An isoleucine sits at the end of a helix, with a lysine on one side and a tyrosine on the other. It is a greasy landmark in a largely polar site on our target, an ASCH domain-containing protein from the Parcubacteria group, and a 75-residue minibinder is modelled against it. Every structure and binding effect here is a computed prediction, with no experiment behind it.

Target sequence: MHKMNLQQQPFEQIRDGLKSIETRLNDEKRQSLKVGDEIEFCLNSDKSQRIDVKVLDLIKLASFEELLDTFSASDFGAKDKNDFLIRVRKIYTKEEEEKSGVLGIKIQVIP

Starting binder: GEEEEEEEEEEEREFDELAELLGEDREDVIEAAYVLADLYPEVVNDIEDIIRLMRRNLGEFIEVLEAVRARRAAQ

The predicted pose of the binder on its target:
């Protein structure tokens, strides 16, 4: 079981089935994640609120642009593909993306 | 698990380091980090993303921190 803490909007989006794909760099740390694993998400503002999800698929691509071309922006909780691509640079550099590639983690809420 | 506890310790260390570097209160730094993260909800997925966001965007983070500090001082 993996455990992660989320801010309010992504927590609500996952809970409500509006966000179905998490995104990460496909770095060495992510190699422990496998299809069928469970993730417990806790809300940072209220740790008594929790969502369990199951990993349905791991999608490995070269770039965030390829992920957003393969799926819709709404699958990632974004309203706009280009806005997502601009904002993701606040967190991941282009060099990191090119070195590691990207990982889409398709999830489903466990009732 | 052991991995979960190590991540929490690393997260606390990152906030402690930044608070010490900036000469700021740890609670203010943590709140400012979460406020900053809420400005980028589409791309921030977990605490590791928050740490990357604040460290790679220090100017924006400092502006948020100043607002948090001012708000707390007014209370």
């Amino acid at each position: 079981m993996h455990k992660m803490n989320l801010q309010q909007q992504p927590f609500e989006q996952i809970r409500d089935g509006l966000k179905s794909i998490e995104t990460r760099l496909n770095d060495e740390k992510r190699q422990s994640l496998k299809v069928g694993d469970e993730i417990e998400f806790c809300l940072n503002s209220d740790k008594s609120q929790r969502i369990d999800v199951k990993v349905l698929d791991l999608i490995k691509l070269a770039s965030f642009e390829e992920l957003l071309d393969t799926f819709s922006a709404s699958d990632f909780g974004a309203k706009d593909k280009n806005d997502f691509l601009i904002r993701v640079r606040k967190i991941y550099t282009k060099e990191e993306e090119e070195k590691s590639g990207v990982l889409g983690i398709k999830i489903q809420v466990i009732p | 698990g052991e991995e979960e506890e190590e991540e929490e310790e690393e997260e606390e260390r990152e906030f402690d380091e930044l608070a010490e570097l900036l000469g700021e209160d740890r609670e203010d730094v943590i709140e400012a980090a979460y406020v900053l993260a809420d400005l980028y909800p589409e791309v921030v997925n977990d605490i590791e993303d928050i740490i990357r966001l604040m460290r790679r965007n220090l100017g924006e983070f400092i502006e948020v921190l100043e607002a948090v500090r001012a708000r707390r001082a007014a209370q």

Each variant is built on, and compared with, the best design so far, called the template.

## Variant 1: Y34E/D49Q

What does Y34E/D49Q do in the binder's second and third helices?

Prediction: The pair improves binding and becomes the template. Like the old aspartate, binder Gln49 touches target Ile91 and hydrogen-bonds to Tyr92, but it also reaches Arg24 and the Thr23 backbone. Binder Glu34 only grazes target Gln7 and Asn44, where the tyrosine rested. Glutamine's longer reach may explain the gain, though neither replacement is tested alone.

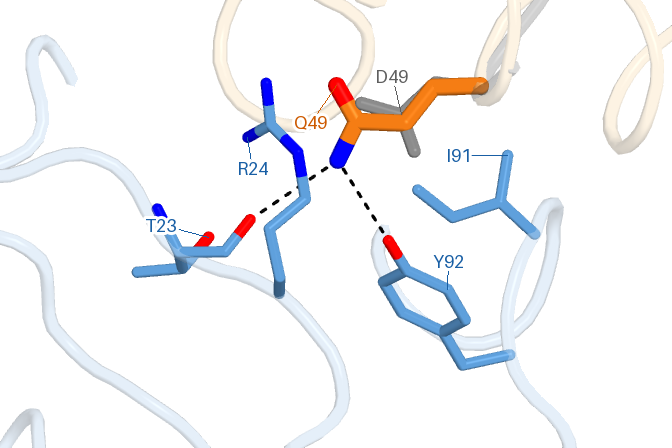
D49Q, with the old side chain gray, the new one orange, and target Thr23, Arg24, Ile91 and Tyr92 blue. Here and below, any dashes link polar atoms that lie close in one sampled model; the discussion ignores those that don't recur across predictions.

## Variant 2: N45W/E60W

How do two tryptophans, N45W/E60W, fare?

Prediction: Binding is severely impaired. In the binder's central loop, Trp45 keeps a backbone hydrogen bond with target Gln7 and spreads beyond Pro10 onto Leu6, Ile14, Lys19 and Glu22. In the fourth helix, Trp60 gives up the salt bridge to target Lys90. Either loop crowding or the lost charge pair could outweigh the added contact.

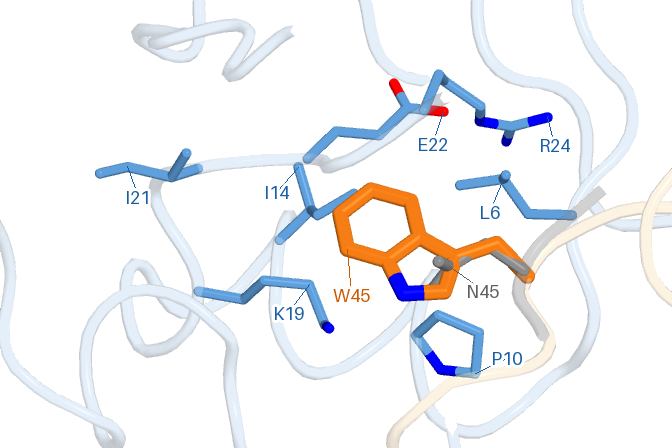
N45W among target Leu6, Pro10, Ile14, Lys19 and Glu22.

## Variant 3: Y40K/E42D

What happens with Y40K/E42D in that same loop?

Prediction: The pair greatly impairs binding. The binder has no reliable placement, so there are no new contacts to read. In the template, binder Tyr40 lies against target Arg87 and Lys90, and binder Glu42 against target Ala78. A lysine facing two positive side chains is a plausible source of repulsion.

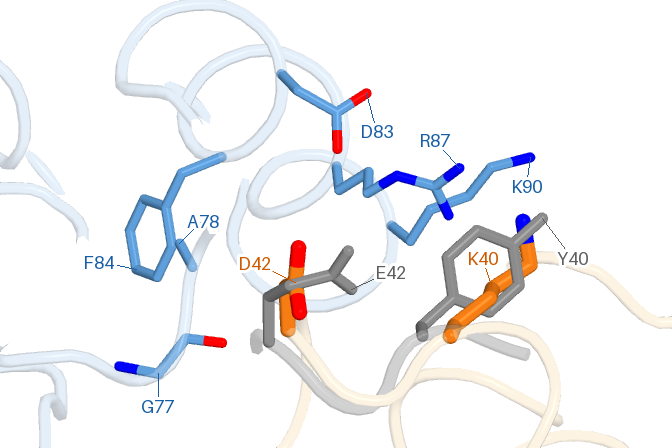
Y40K/E42D laid onto the template's pose, near target Ala78, Asp83, Arg87 and Lys90.

## Variant 4: I47L/L53Y

How does the third helix respond to I47L/L53Y?

Prediction: Binding is strongly impaired. Binder Leu47 trades contact with target Asn44 for a backbone hydrogen bond with Asn5, while binder Tyr53 meets target Lys90 and Ile91 just as leucine did. Binder Arg52 loses its bond to the target's Ile91 backbone. The larger ring may fit awkwardly, but the contacts offer no clear cause.

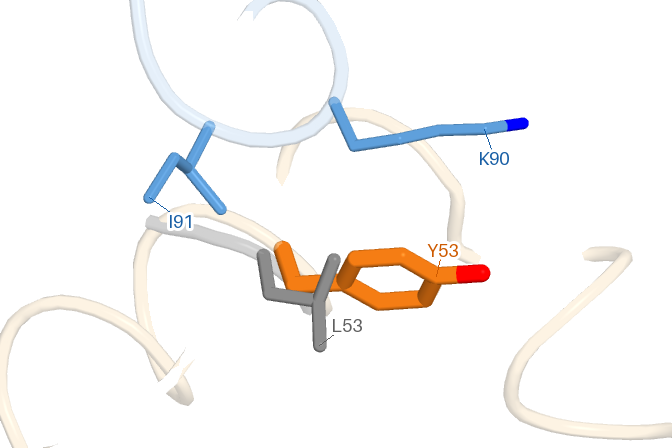
L53Y beside target Lys90 and Ile91.

## Variant 5: I50Q/R52K

What about I50Q/R52K, also in the third helix?

Prediction: Binding is essentially unchanged, and the template stays. Binder Gln50 hydrogen-bonds to target Gln7, which the isoleucine simply touched. Binder Lys52 still leans on target Ile91 and Tyr92 but lacks arginine's Glu96 salt bridge and backbone hydrogen bond. The effects may cancel, or each may be small.

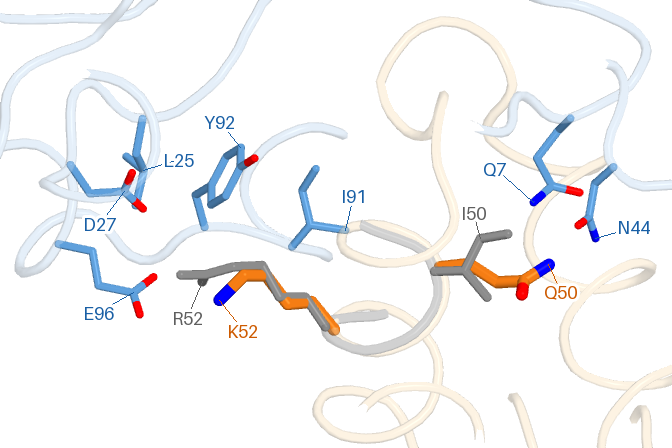
I50Q/R52K with target Gln7, Ile91, Tyr92 and Glu96.

## Variant 6: D38S/I47V

What comes of shortening two side chains with D38S/I47V?

Prediction: Binding holds level, so neither replacement is kept. Binder Ser38 drops aspartate's hydrogen bond to target Gln7. Binder Val47 leaves target Asn44 and forms a backbone hydrogen bond with Asn5. Neither original contact appears indispensable.

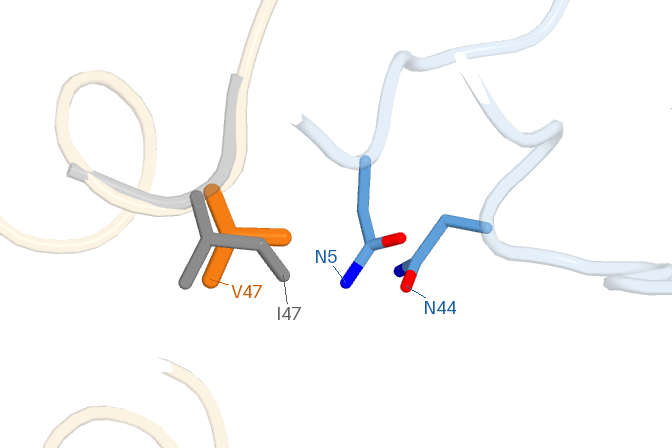
I47V near target Asn5 and Asn44.

## Variant 7: G1I/V43F

Does G1I/V43F, at the binder's N-terminus and central loop, change things?

Prediction: It impairs binding by a wide margin. Position 1 has no lasting target contact before or after. Binder Phe43 keeps valine's target partners, Phe84, Arg87 and Val88, and adds Ile91. The ring may be too large for this mostly hydrophobic patch, although an effect of G1I cannot be excluded.

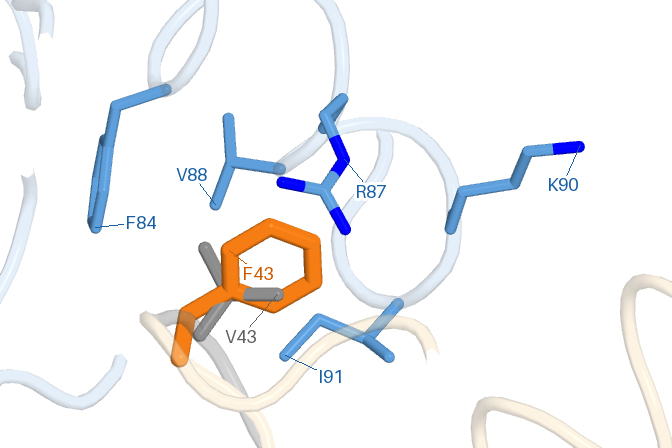
V43F against target Phe84, Arg87, Val88 and Ile91.

## Variant 8: E48Y

What does E48Y do on its own?

Prediction: Binding is sharply impaired. Glu48, on the binder's third helix, forms salt bridges with target Lys29 and Arg30, despite the target's negative Asp27 nearby. Tyrosine still touches Lys29 but makes neither bridge, and binder Ile47 slips off target Asn44. The charge pairing seems to be worth much more than relief from Asp27.

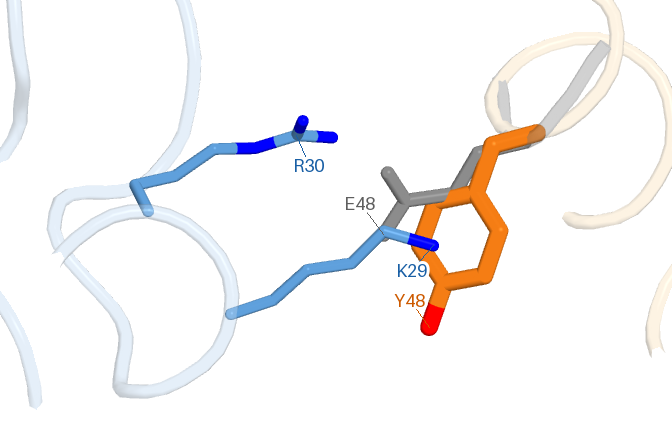
E48Y facing target Lys29 and Arg30.

## Variant 9: R52M

And if R52M removes a positive charge from that helix?

Prediction: Binding barely moves, and the template keeps arginine. Methionine preserves the packing against target Ile91 and Tyr92 without bonding to Glu96 or the Ile91 backbone. Together with the earlier lysine, this suggests that a long, flexible side chain is enough here.

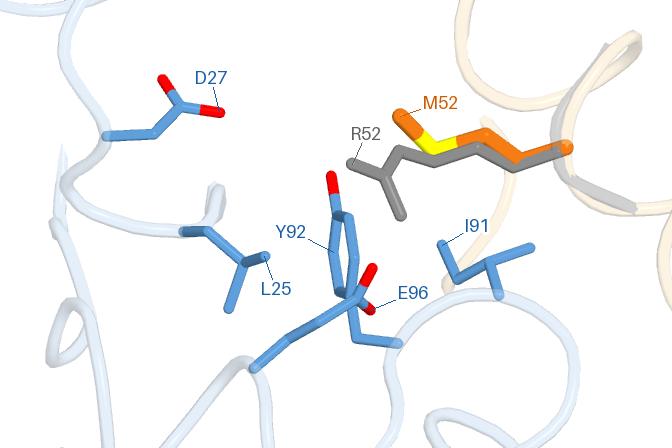
R52M with target Leu25, Asp27, Ile91, Tyr92 and Glu96.

## Variant 10: L21E/E66R

How does L21E/E66R play out in the first and fourth helices?

Prediction: There is no appreciable change in binding, and the pair is set aside. Neither binder position holds a contact with the target before or after, which fits the outcome.

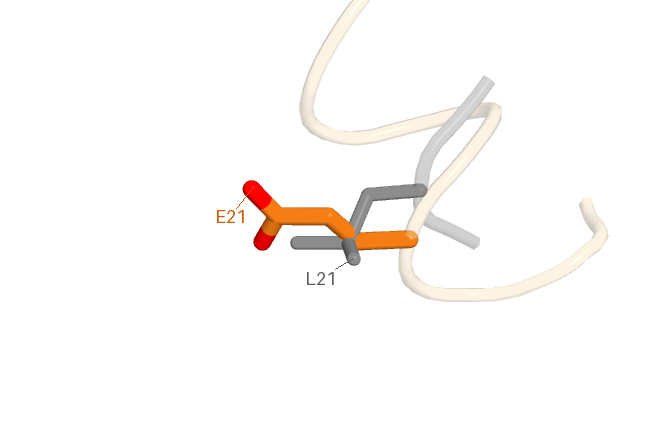
L21E, with no target residue near enough to draw.

## Variant 11: N45S

What does N45S do in the central loop?

Prediction: Serine improves binding, and this variant becomes the template. Binder Ser45 retains asparagine's backbone hydrogen bond with target Gln7 and its contact with Pro10, then adds a hydrogen bond to Glu22. A small hydroxyl group seems well suited to reaching that carboxylate without disturbing the backbone pairing.

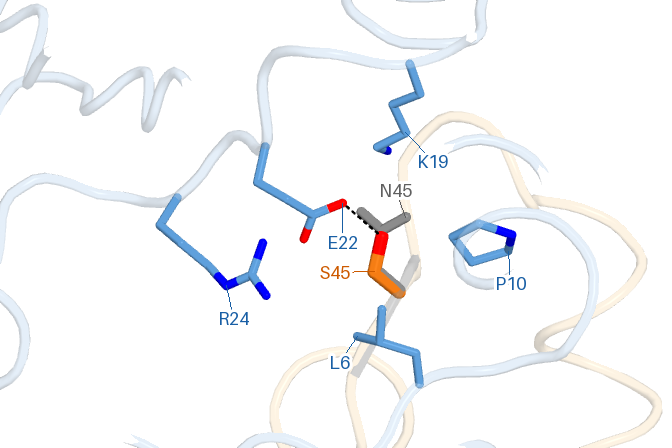
N45S among target Leu6, Pro10, Lys19, Glu22 and Arg24.

## Variant 12: E42D/E66A

What follows from replacing two glutamates with E42D/E66A?

Prediction: Binding stays about the same, so the template stands. Binder Asp42 still touches target Ala78, but exchanges glutamate's closeness to the negative Asp83 for a salt bridge with Arg87. Position 66 stays out of contact. Binder Arg56 loses hydrogen bonds to the target backbone at Arg89 and Lys90, possibly offsetting any gain.

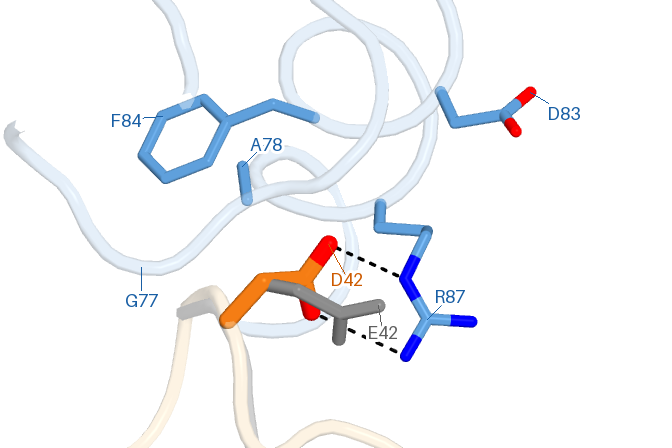
E42D near target Ala78, Asp83 and Arg87.

## Variant 13: Q49E/L53A

Where does Q49E/L53A, on neighboring helical turns, lead?

Prediction: Binding is heavily impaired. Binder Glu49 gains a salt bridge with target Arg24 and still bonds to Tyr92, but loses Ile91 and the Thr23 backbone. Binder Ala53 scarcely reaches target Lys90 and Ile91, which leucine covered. Both replacements loosen the hold around Ile91, so either could be responsible.

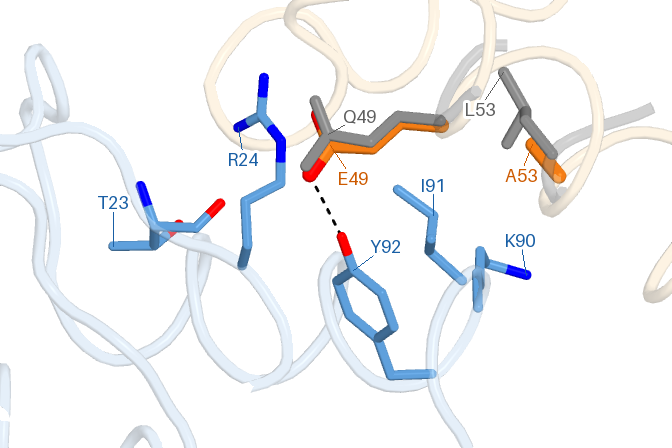
Q49E/L53A with target Thr23, Arg24, Lys90, Ile91 and Tyr92.

## Variant 14: A37S/Y40W

What is the effect of A37S/Y40W, where the second helix meets the loop?

Prediction: The combination impairs binding substantially. Binder Ser37 turns alanine's contact with target Gln7 into a hydrogen bond, while binder Glu34 and Asp38 lose touch with that residue. Binder Trp40 rests on target Arg87 and Lys90, as tyrosine did. A bulkier ring or the rearrangement around Gln7 might be the cause.

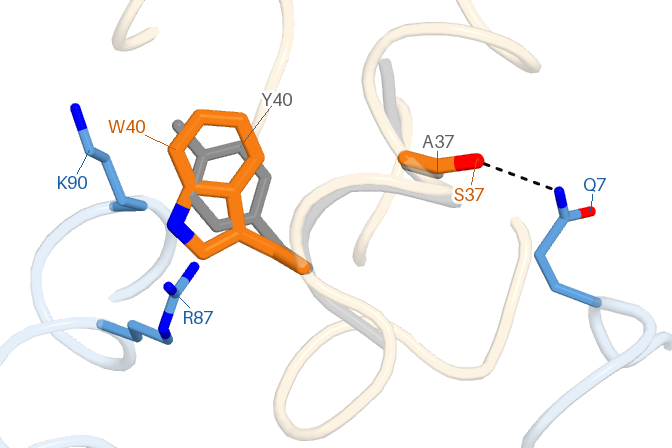
A37S/Y40W beside target Gln7, Arg87 and Lys90.

## Variant 15: E34Q/N57H

How does the binder take E34Q/N57H?

Prediction: Binding is greatly impaired. Binder Gln34 gains a hydrogen bond to target Gln7 as binder Asp38 loses its own. His57, in the loop after the binder's third helix, keeps asparagine's bond to the target's Lys90 backbone and adds packing there. Binder Arg52 and Leu53 each lose an interaction with target Ile91, but these shifts do not clearly explain so large a drop.

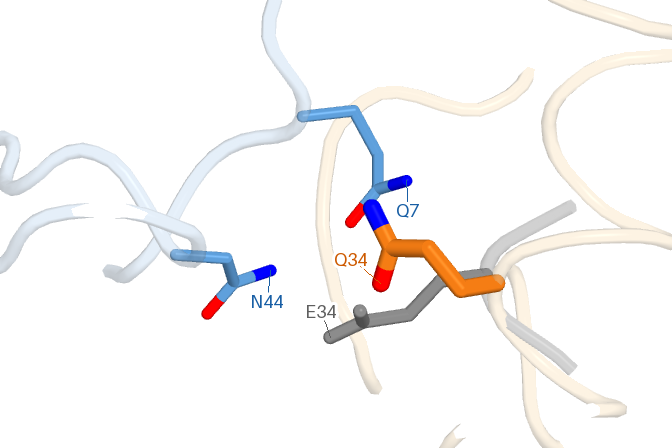
E34Q near target Gln7 and Asn44.

## Variant 16: P41F/E48K

What do a new ring and a reversed charge, P41F/E48K, bring?

Prediction: They impair binding severely. Binder Phe41 extends proline's contact with target Gln9 to Gln13, though it may make the loop less rigid. Binder Lys48 forfeits the salt bridges to target Lys29 and Arg30 and puts a positive charge beside Lys29. That echoes E48Y, although P41F may contribute.

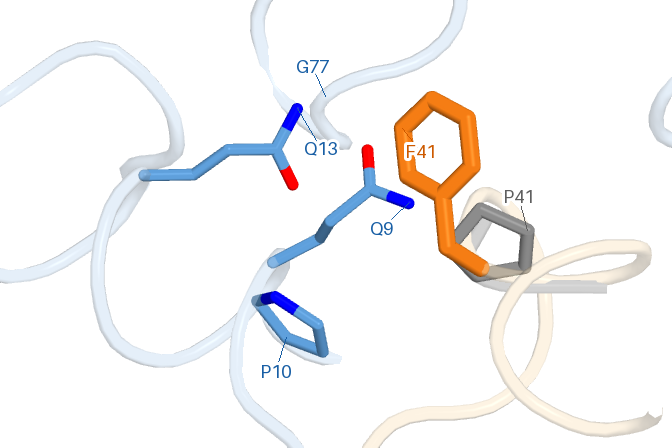
P41F with target Gln9, Pro10, Gln13 and Gly77.

## Variant 17: E42D

What does E42D do by itself?

Prediction: Binding is effectively unchanged, and glutamate stays. Binder Asp42 again avoids target Asp83 and pairs with Arg87, so an attractive salt bridge need not bring a net benefit. This also points toward Y40K as the problem in variant 3, although that template still had Asn45.

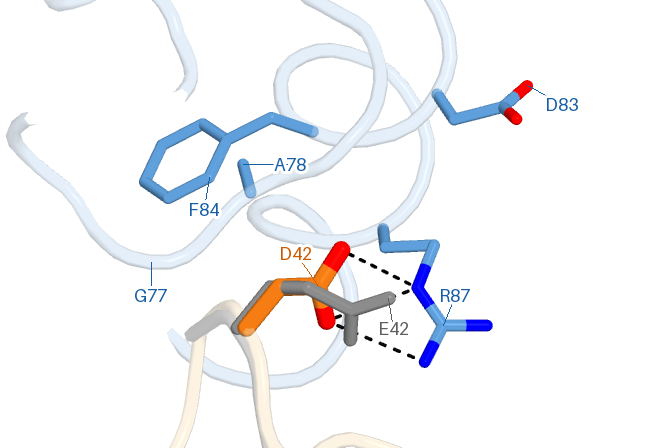
E42D alongside target Gly77, Ala78, Asp83, Phe84 and Arg87.

## What the predictions favor

The best design is variant 11, carrying Y34E/N45S/D49Q. Together these replacements are predicted to improve binding greatly over the start, with a confidently modelled interface.

Final binder: GEEEEEEEEEEEREFDELAELLGEDREDVIEAAEVLADLYPEVVSDIEQIIRLMRRNLGEFIEVLEAVRARRAAQ

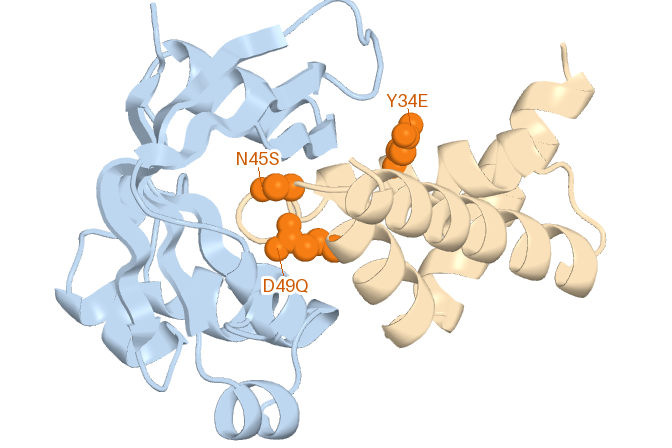
The final complex, with the target pale blue, the binder pale orange and the Y34E/N45S/D49Q side chains as orange spheres.

The predictions favor a binder whose third helix and central loop carry the interface. On the helix, the clearest preference is a negative side chain at position 48, facing target Lys29 and Arg30. Around target Ile91 and Tyr92, the favored binder arrangement is a hydrogen-bonding glutamine at 49, a medium aliphatic leucine at 53 and a long side chain at 52, whose charge appears optional.

In the loop, the models favor a small hydrogen-bond donor at binder position 45 for target Glu22. Evidence from paired replacements also supports keeping the compact binder Val43 against target Phe84 and Val88, and binder Tyr40 against target Arg87 and Lys90. Position 42 accepts either acidic residue.

The predictions argue against removing or reversing the charge at binder position 48 and, less directly, against large rings at 43, 45 and 53 or a thinner hold on target Ile91. At this site, extra contacts alone are a poor guide to predicted binding.